# Side-chain changes in a minibinder against an archaeal ASCH domain

The site posed a problem of mixed chemistry: a binder had to cover exposed valine, phenylalanine and alanine side chains while accommodating the basic and acidic residues around them. This largely helical surface belonged to an ASCH domain-containing protein from a Candidatus Bathyarchaeota archaeon, and the binder was a 67-residue, three-helix minibinder. Nothing was measured in a laboratory; all structures and effects came from computational prediction.

Target sequence: MPLFMVKKEAFDSCRFGKRDVDLRAVKPQWKNSKVGDIATIQCGRNLLRKRITKVHRGSLARIFKDVNYKRIFPEASTVFEAVRATRELYPDADEFMAFELEDII

Starting binder sequence: GSSKSESERETRAIEDYEDLMTELKKKDLSDAEKRRRLRELLKELRKAEDAEDVRRLMRRVRRVLSQ

Predicted complex (target, then binder):
Amino acid sequence: MPLFMVKKEAFDSCRFGKRDVDLRAVKPQWKNSKVGDIATIQCGRNLLRKRITKVHRGSLARIFKDVNYKRIFPEASTVFEAVRATRELYPDADEFMAFELEDII
Amino acid sequence: GSSKSESERETRAIEDYEDLMTELKKKDLSDAEKRRRLRELLKELRKAEDAEDVRRLMRRVRRVLSQ
């Protein structure tokens, strides 16, 4: 089960449904995560659990072709702001995964 | 009508932007004037709202790098 640690703003956006895609550089801890898996979103001691409904993998350009950037960065005004925000987190990564998430009913 | 063409241009612009950023990592940026000019251009690039403006600004960045 992947664990996605996020800052408070991202956590709140996930909680209220504004942010329903999590974008990560490909790493061993989530590279094998798949549709149906339960992901944990964490900020400090607060947890949310979400179901993965779709997995995208590729270059950053491919990810943002397939996924609206506001679902990852609702505060961004342009896709280029989202690209730059991603590169601040992952300056050297070549490959990314985007996990579409839904509430567990 | 801006769906498929605009999306395709936007994707291309992101690819070109990423290629340019990779190229910048390779360049020797010890030249203080180049760094200042690039900083100004990259600030404008951050403001760009569509793919055509992004492409135009990237061409200017490449021109500075080639000097």

In the starting model, binder helix 1 lay across target A61, K65, V79, F80 and V83, with salt bridges from binder E18 and K25 to target R87 and D92, respectively. Binder R46 in helix 2 met target R84, and binder V54 in helix 3 rested on target F80. All mutations were in the binder, and each candidate was compared with the parent sequence, meaning the best design up to that point.

## K25R, R46N and Q67A

K25R, R46N and Q67A together left predicted binding essentially unchanged, and the parent sequence stayed. In helix 1, R25 kept the hydrogen bond to the backbone of target P91 but lost the salt bridge to D92 and approached the like-charged R87. N46 preserved the packing and backbone hydrogen bond at target R84 while removing a clash of positive charges. These effects may have cancelled. The terminal residue 67 made no stable contact in either form.

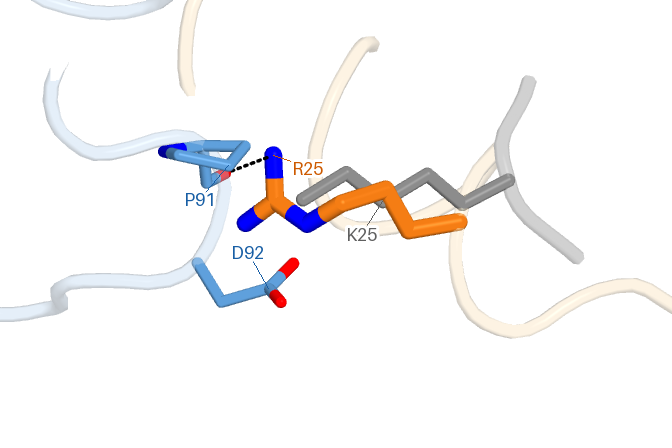
K25R is shown with target P91 and D92, with the old side chain in gray, the new one in orange and target residues in blue. Dashes in these pictures mark polar contacts in a single prediction; the text follows the consensus of the predictions, so the two can differ.

## Y17N, E18P and E49Q

The candidate with Y17N, E18P and E49Q was a far poorer predicted binder and was discarded. It could not be placed reliably on the target. In the parent sequence, Y17 had covered target V83, E18 had paired with target R87, and loop residue E49 had only grazed target T78. Proline lacks a backbone amide hydrogen and may have distorted helix 1, while asparagine offers much less packing surface than tyrosine.

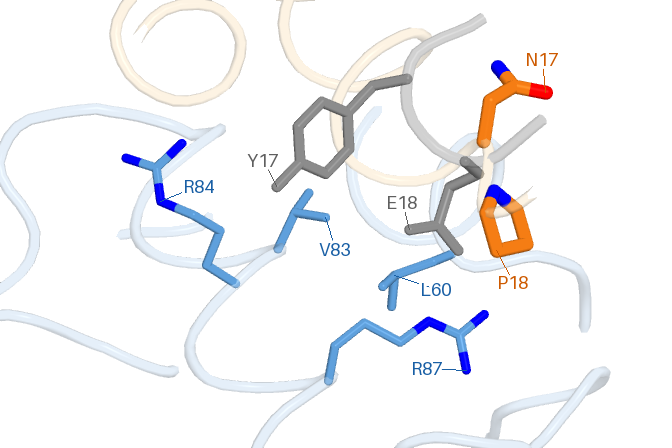
Y17N and E18P are overlaid on the parent pose beside target L60, V83, R84 and R87.

## Y17Q and E18W

Combining Y17Q with E18W was predicted to weaken binding, so neither was kept. Again no dependable bound arrangement emerged. Tryptophan could not reproduce the salt bridge to target R87, and glutamine replaced the ring over target V83 with a flexible polar group. Either change could have unsettled helix 1, even without a proline.

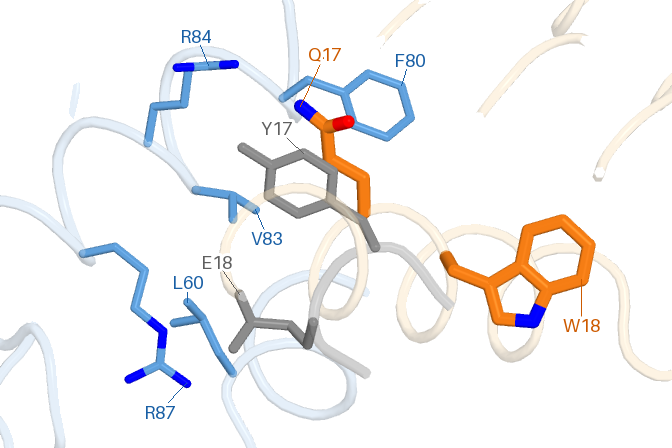
Y17Q and E18W are shown with target L60, F80, V83, R84 and R87.

## L45M, R46W and A48Y

L45M, R46W and A48Y were expected to hurt binding severely and were dropped. Binder L45 had brushed target R84, R46 had packed against it, and loop residue A48 had lightly touched target T78. Two large rings near the end of helix 2 may have crowded this polar edge, although the candidate's placement was too uncertain to show it.

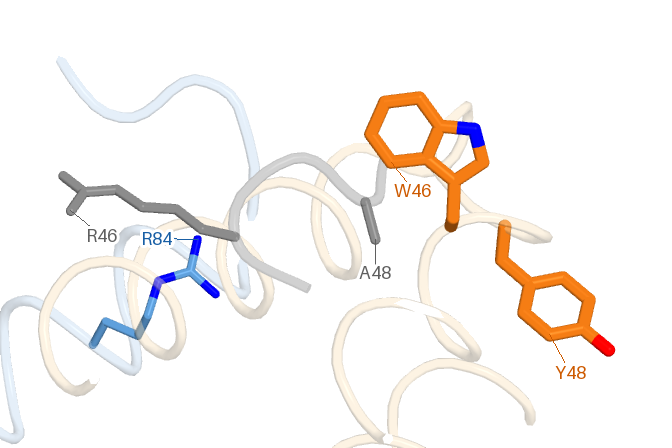
R46W and A48Y are overlaid on the parent pose next to target R84.

## S5T, E10N and E49Q

S5T, E10N and E49Q gave a better predicted binder, which became the parent sequence. In helix 1, residue 5 stayed clear of the target, while N10 added packing on target F80 to the existing contact with V79. Q49 now lay against target T78 and hydrogen-bonded to E81. Both amides removed negative charge near this acidic residue, and glutamine can donate a hydrogen bond that ionized glutamate cannot. Their individual contributions were not separated.

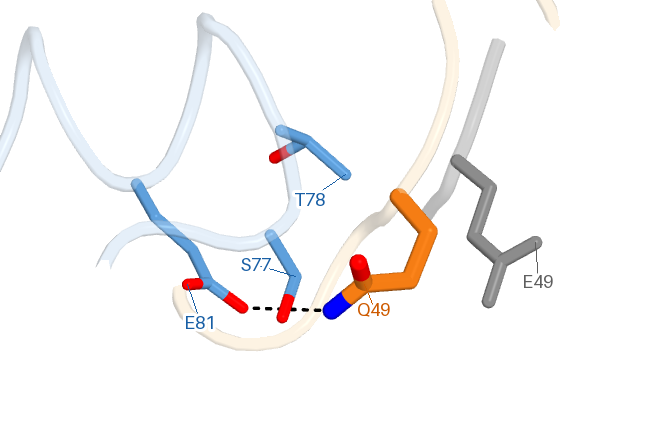
E49Q is shown with target S77, T78 and E81.

## N10T and D50L

Predicted binding weakened sharply with N10T and D50L, and the candidate was set aside without a credible bound pose. N10 had packed on target V79 and F80, whereas loop residue D50 had only skimmed F80. Branched threonine may have fitted poorly, or leucine may have disturbed the turn into helix 3, since it lacks a polar group to cap a helix.

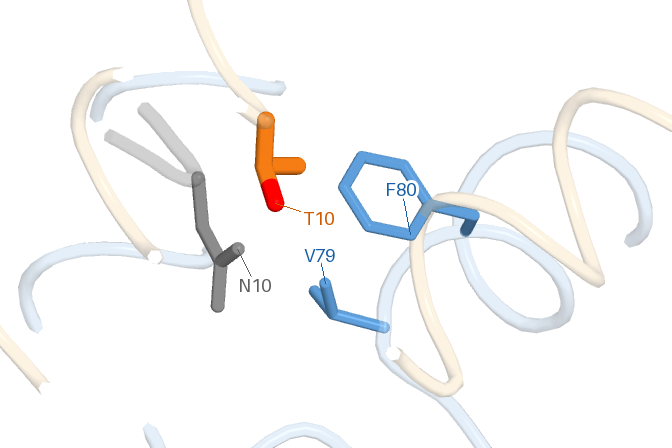
N10T is overlaid on the parent pose with target V79 and F80.

## T22R and D50T

T22R with D50T was predicted to strengthen binding, and both were carried forward. Their own contacts did not explain the gain: residue 22 in helix 1 had no persistent partner before or after, and T50 still only skimmed target F80. However, binder Q49 gained a hydrogen bond to target T78 and packing on E81. A small, neutral, polar neighbor may have helped to seat the loop.

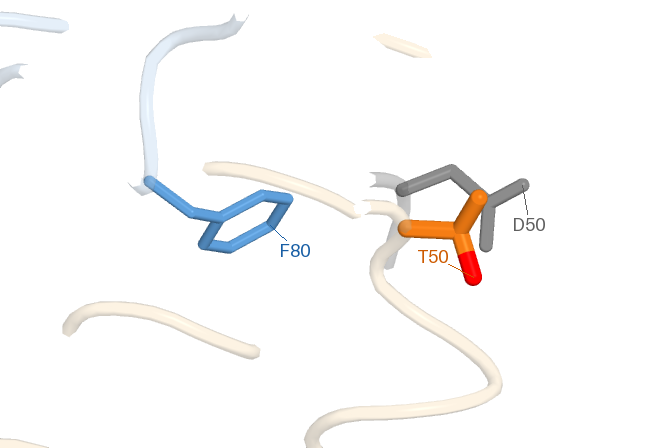
D50T is shown beside target F80.

## K25A, L45D and A48K

K25A, L45D and A48K were expected to hurt greatly and were not retained. D45 gained packing, a backbone hydrogen bond and a salt bridge at target R84, and K48 kept the backbone hydrogen bond that A48 had by then formed there. However, A25 lost the links to target P91 and D92, and the binder shifted. R46 lost its contacts with R84, and Q49 its hydrogen bond to target T78. The new charge pair evidently did not compensate for the disruption.

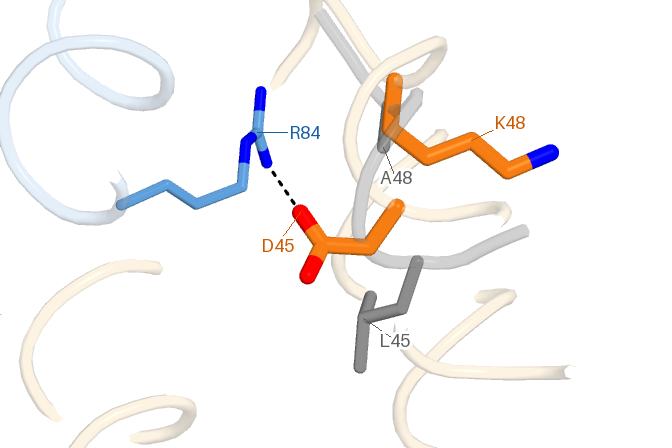
L45D and A48K are shown with target R84.

## Y17F and Q49E

Y17F and Q49E produced a much poorer predicted binder, leaving the parent sequence in place. F17 made only marginal contact with target V83. E49 still packed on target T78 but lost its hydrogen bonds to T78 and E81, and binder A48 lost its backbone bond to target R84. Repulsion between E49 and E81 was a plausible cause, although removal of the tyrosine hydroxyl may also have mattered.

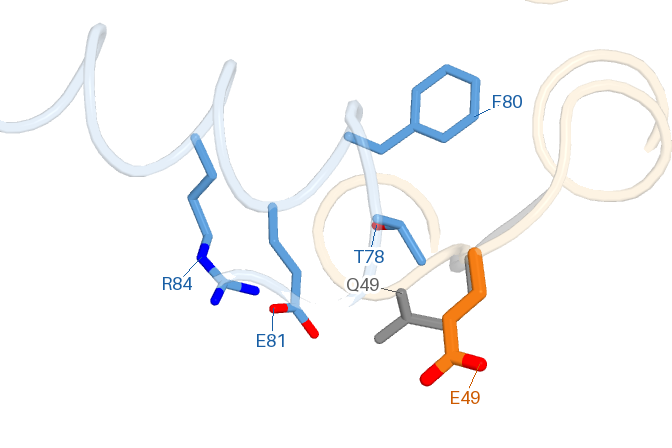
Q49E is shown with target T78, F80, E81 and R84.

## A13Q, Y17R and R46Y

Together, A13Q, Y17R and R46Y were predicted to weaken binding drastically and were rejected. No reliable complex was obtained. In helix 1, A13 had sat against target F80, where glutamine may have been too large, and arginine replaced the ring on target V83 with a positive charge near R87. Tyrosine at position 46 again put an aromatic group where the parent sequence met target R84.

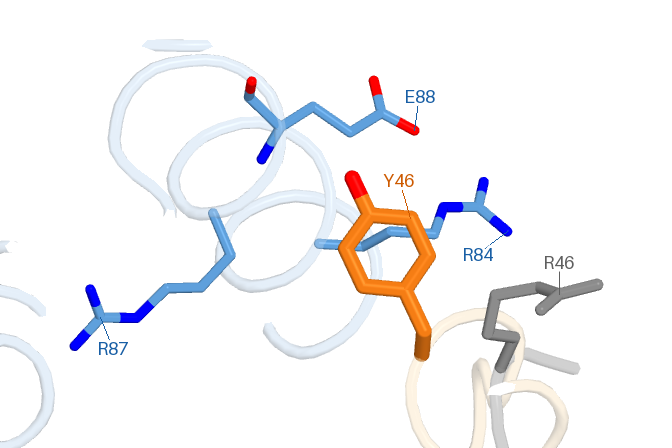
R46Y is shown with target R84, R87 and E88.

## A13L and V54I

The candidate bearing A13L and V54I was a poorer predicted binder and was not adopted. Both enlarged side chains still packed on target F80, from helices 1 and 3. Elsewhere, binder R46 stopped packing on target R84, and Q49 lost its packing and hydrogen bond at target T78. Extra bulk around F80 may have pushed the neighboring loop away.

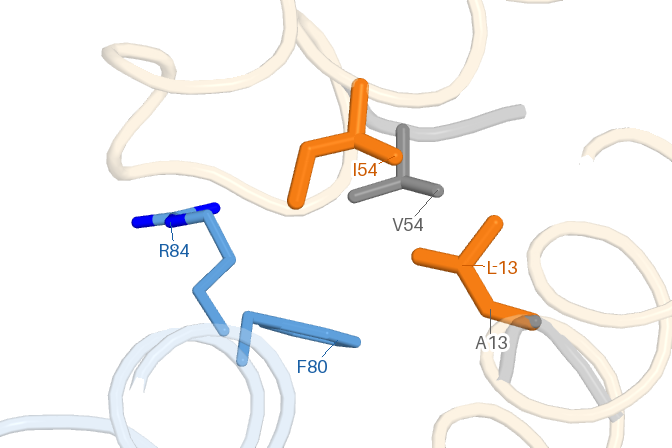
V54I and A13L are shown with target F80 and R84.

## R46E and Q49M

R46E and Q49M were expected to hurt, and the parent sequence was retained. E46 kept the packing and backbone hydrogen bond at target R84 but formed no salt bridge despite its opposite charge. M49 still lay on target T78 but lost the hydrogen bonds to T78 and E81. This suggested that glutamine's amide mattered beyond the space it filled.

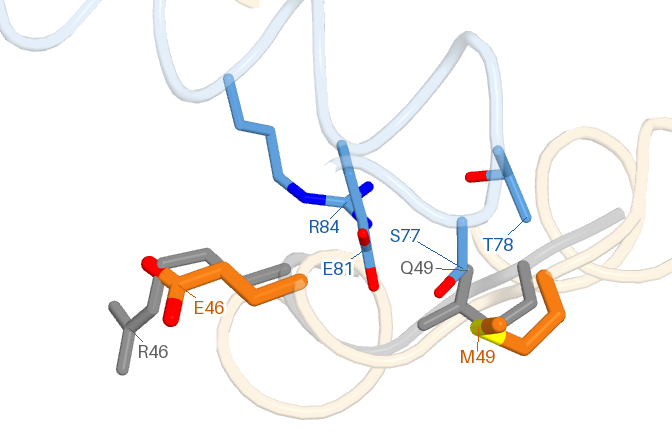
Q49M and R46E are shown with target S77, T78, E81 and R84.

## A13L, R46Q and Q49K

With A13L, R46Q and Q49K, predicted binding weakened, and none was carried forward. K49 formed a salt bridge with target E81 and a backbone hydrogen bond with T78, but no longer packed on either. Q46 preserved the contacts at target R84. L13 remained on target F80, while binder N10 lost its packing on V79 and F80, consistent with crowding by the leucine.

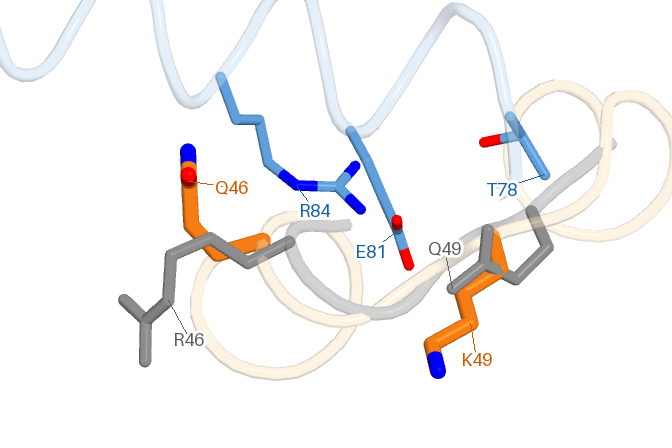
Q49K and R46Q are shown with target T78, E81 and R84.

## E15A and R46N

E15A and R46N were expected to help and entered the parent sequence. In helix 1, A15 made less contact with target A61 than glutamate had, while N46 kept the same interactions with target R84. The contacts thus offered no clear explanation. Alanine may have stabilized the helix, and asparagine removed a positive charge near R84, but R46N had earlier been part of a neutral combination and could not be credited alone.

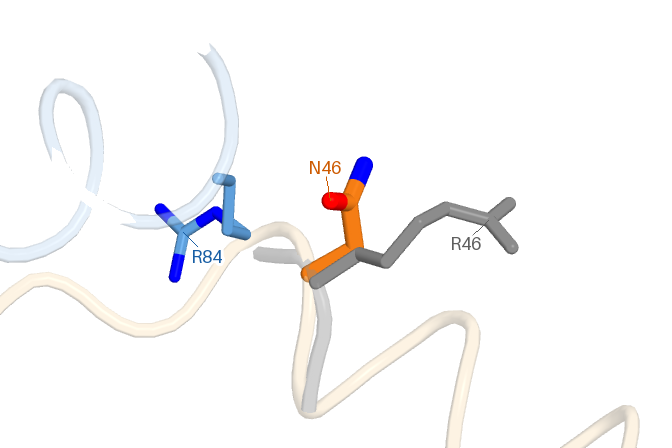
R46N is shown beside target R84.

## T11I, M21F and K25R

T11I, M21F and K25R in helix 1 yielded a poorer predicted binder, which was discarded. I11 added target F64 to its contacts with A61 and K65, and binder I14 and E18 gained contacts around target S59 and L60. F21 only grazed target R87, where methionine had made no stable contact. R25 exchanged the links to target P91 and D92 for a salt bridge with D94 and again approached R87, while binder A48 lost its bond to target R84. Repulsion or added bulk near R87 may have outweighed the gains.

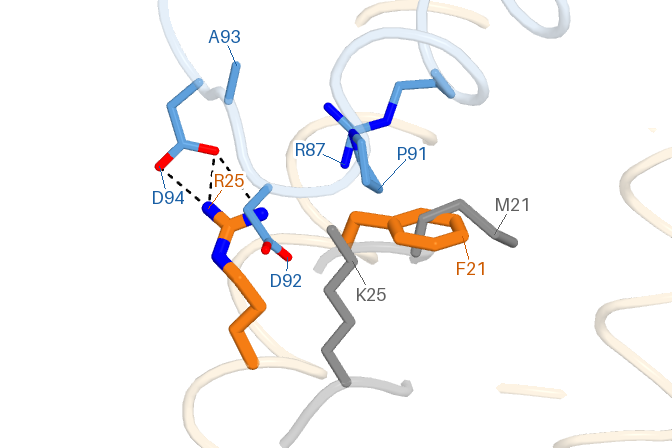
K25R and M21F are shown with target R87, P91, D92, A93 and D94.

## S7H, T11I and K27A

S7H, T11I and K27A were predicted to strengthen binding and were retained. Unlike serine, H7 in helix 1 reached target K65, packing against it and hydrogen-bonding to its backbone. I11 again extended to target F64, as suited a nonpolar replacement for threonine. Loop residue 27 stayed off the interface. Binder I14, Y17 and E18 gained packing on target L60, R87 and S59, respectively, although E18 lost its salt bridge and K25 its bonds to target P91 and D92. Since T11I appeared in both this and the previous candidate, its companions probably decided the outcome.

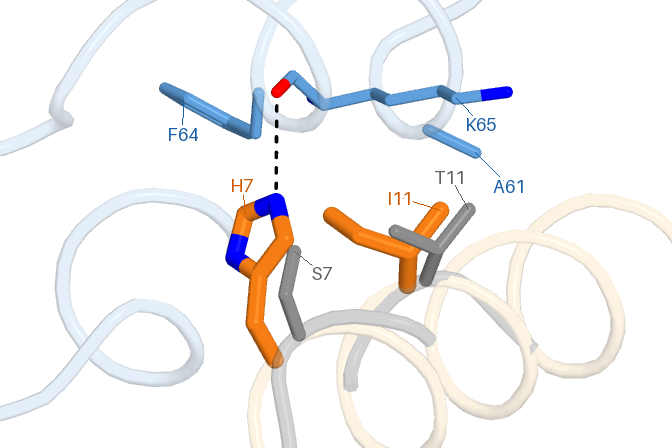
T11I and S7H are shown with target A61, F64 and K65.

## The final design

This last candidate was the best overall and a far better predicted binder than the starting design. It carried S5T, S7H, E10N, T11I, E15A, T22R, K27A, R46N, E49Q and D50T.

Final binder sequence: GSSKTEHERNIRAIADYEDLMRELKKADLSDAEKRRRLRELLKELNKAQTAEDVRRLMRRVRRVLSQ

Its interface was modelled with confidence. In the final model, binder E18 hydrogen-bonded to the backbone of target L60 and A61, and binder M21 and R22 packed on target R87 and D94, respectively. Binder K25 bonded to the backbone of target D92 and formed a salt bridge with D94.

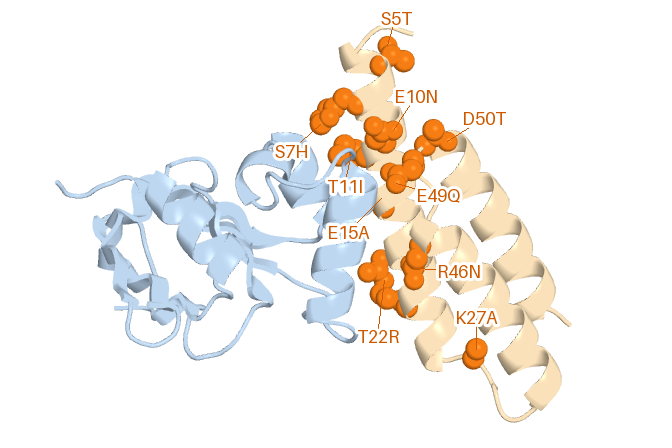
The final complex is shown with the target in pale blue, the binder in pale orange and side chains that differ from the start as orange spheres.

## What the predictions favored at this site

The predictions favored a closely fitted helix 1, with isoleucines at binder positions 11 and 14 covering target L60, A61, F64, V79, F80 and V83. Alongside them were H7 against target K65, Y17 over V83 and R87, and E18 and K25 making polar contacts. Compact binder residues, N10, A13 and V54, suited target F80. At the polar edge, the preferred design had neutral side chains: Q49 bonding to target T78 and E81, N46 against R84, and T50 in the loop.

Combinations to avoid included those with added bulk around target F80, aromatic rings at binder position 46, proline in helix 1, or replacements for Y17 or Q49. A new salt bridge did not guarantee better predicted binding when other contacts were lost. Because mutations were always tested in groups, these preferences for individual positions remained inferences.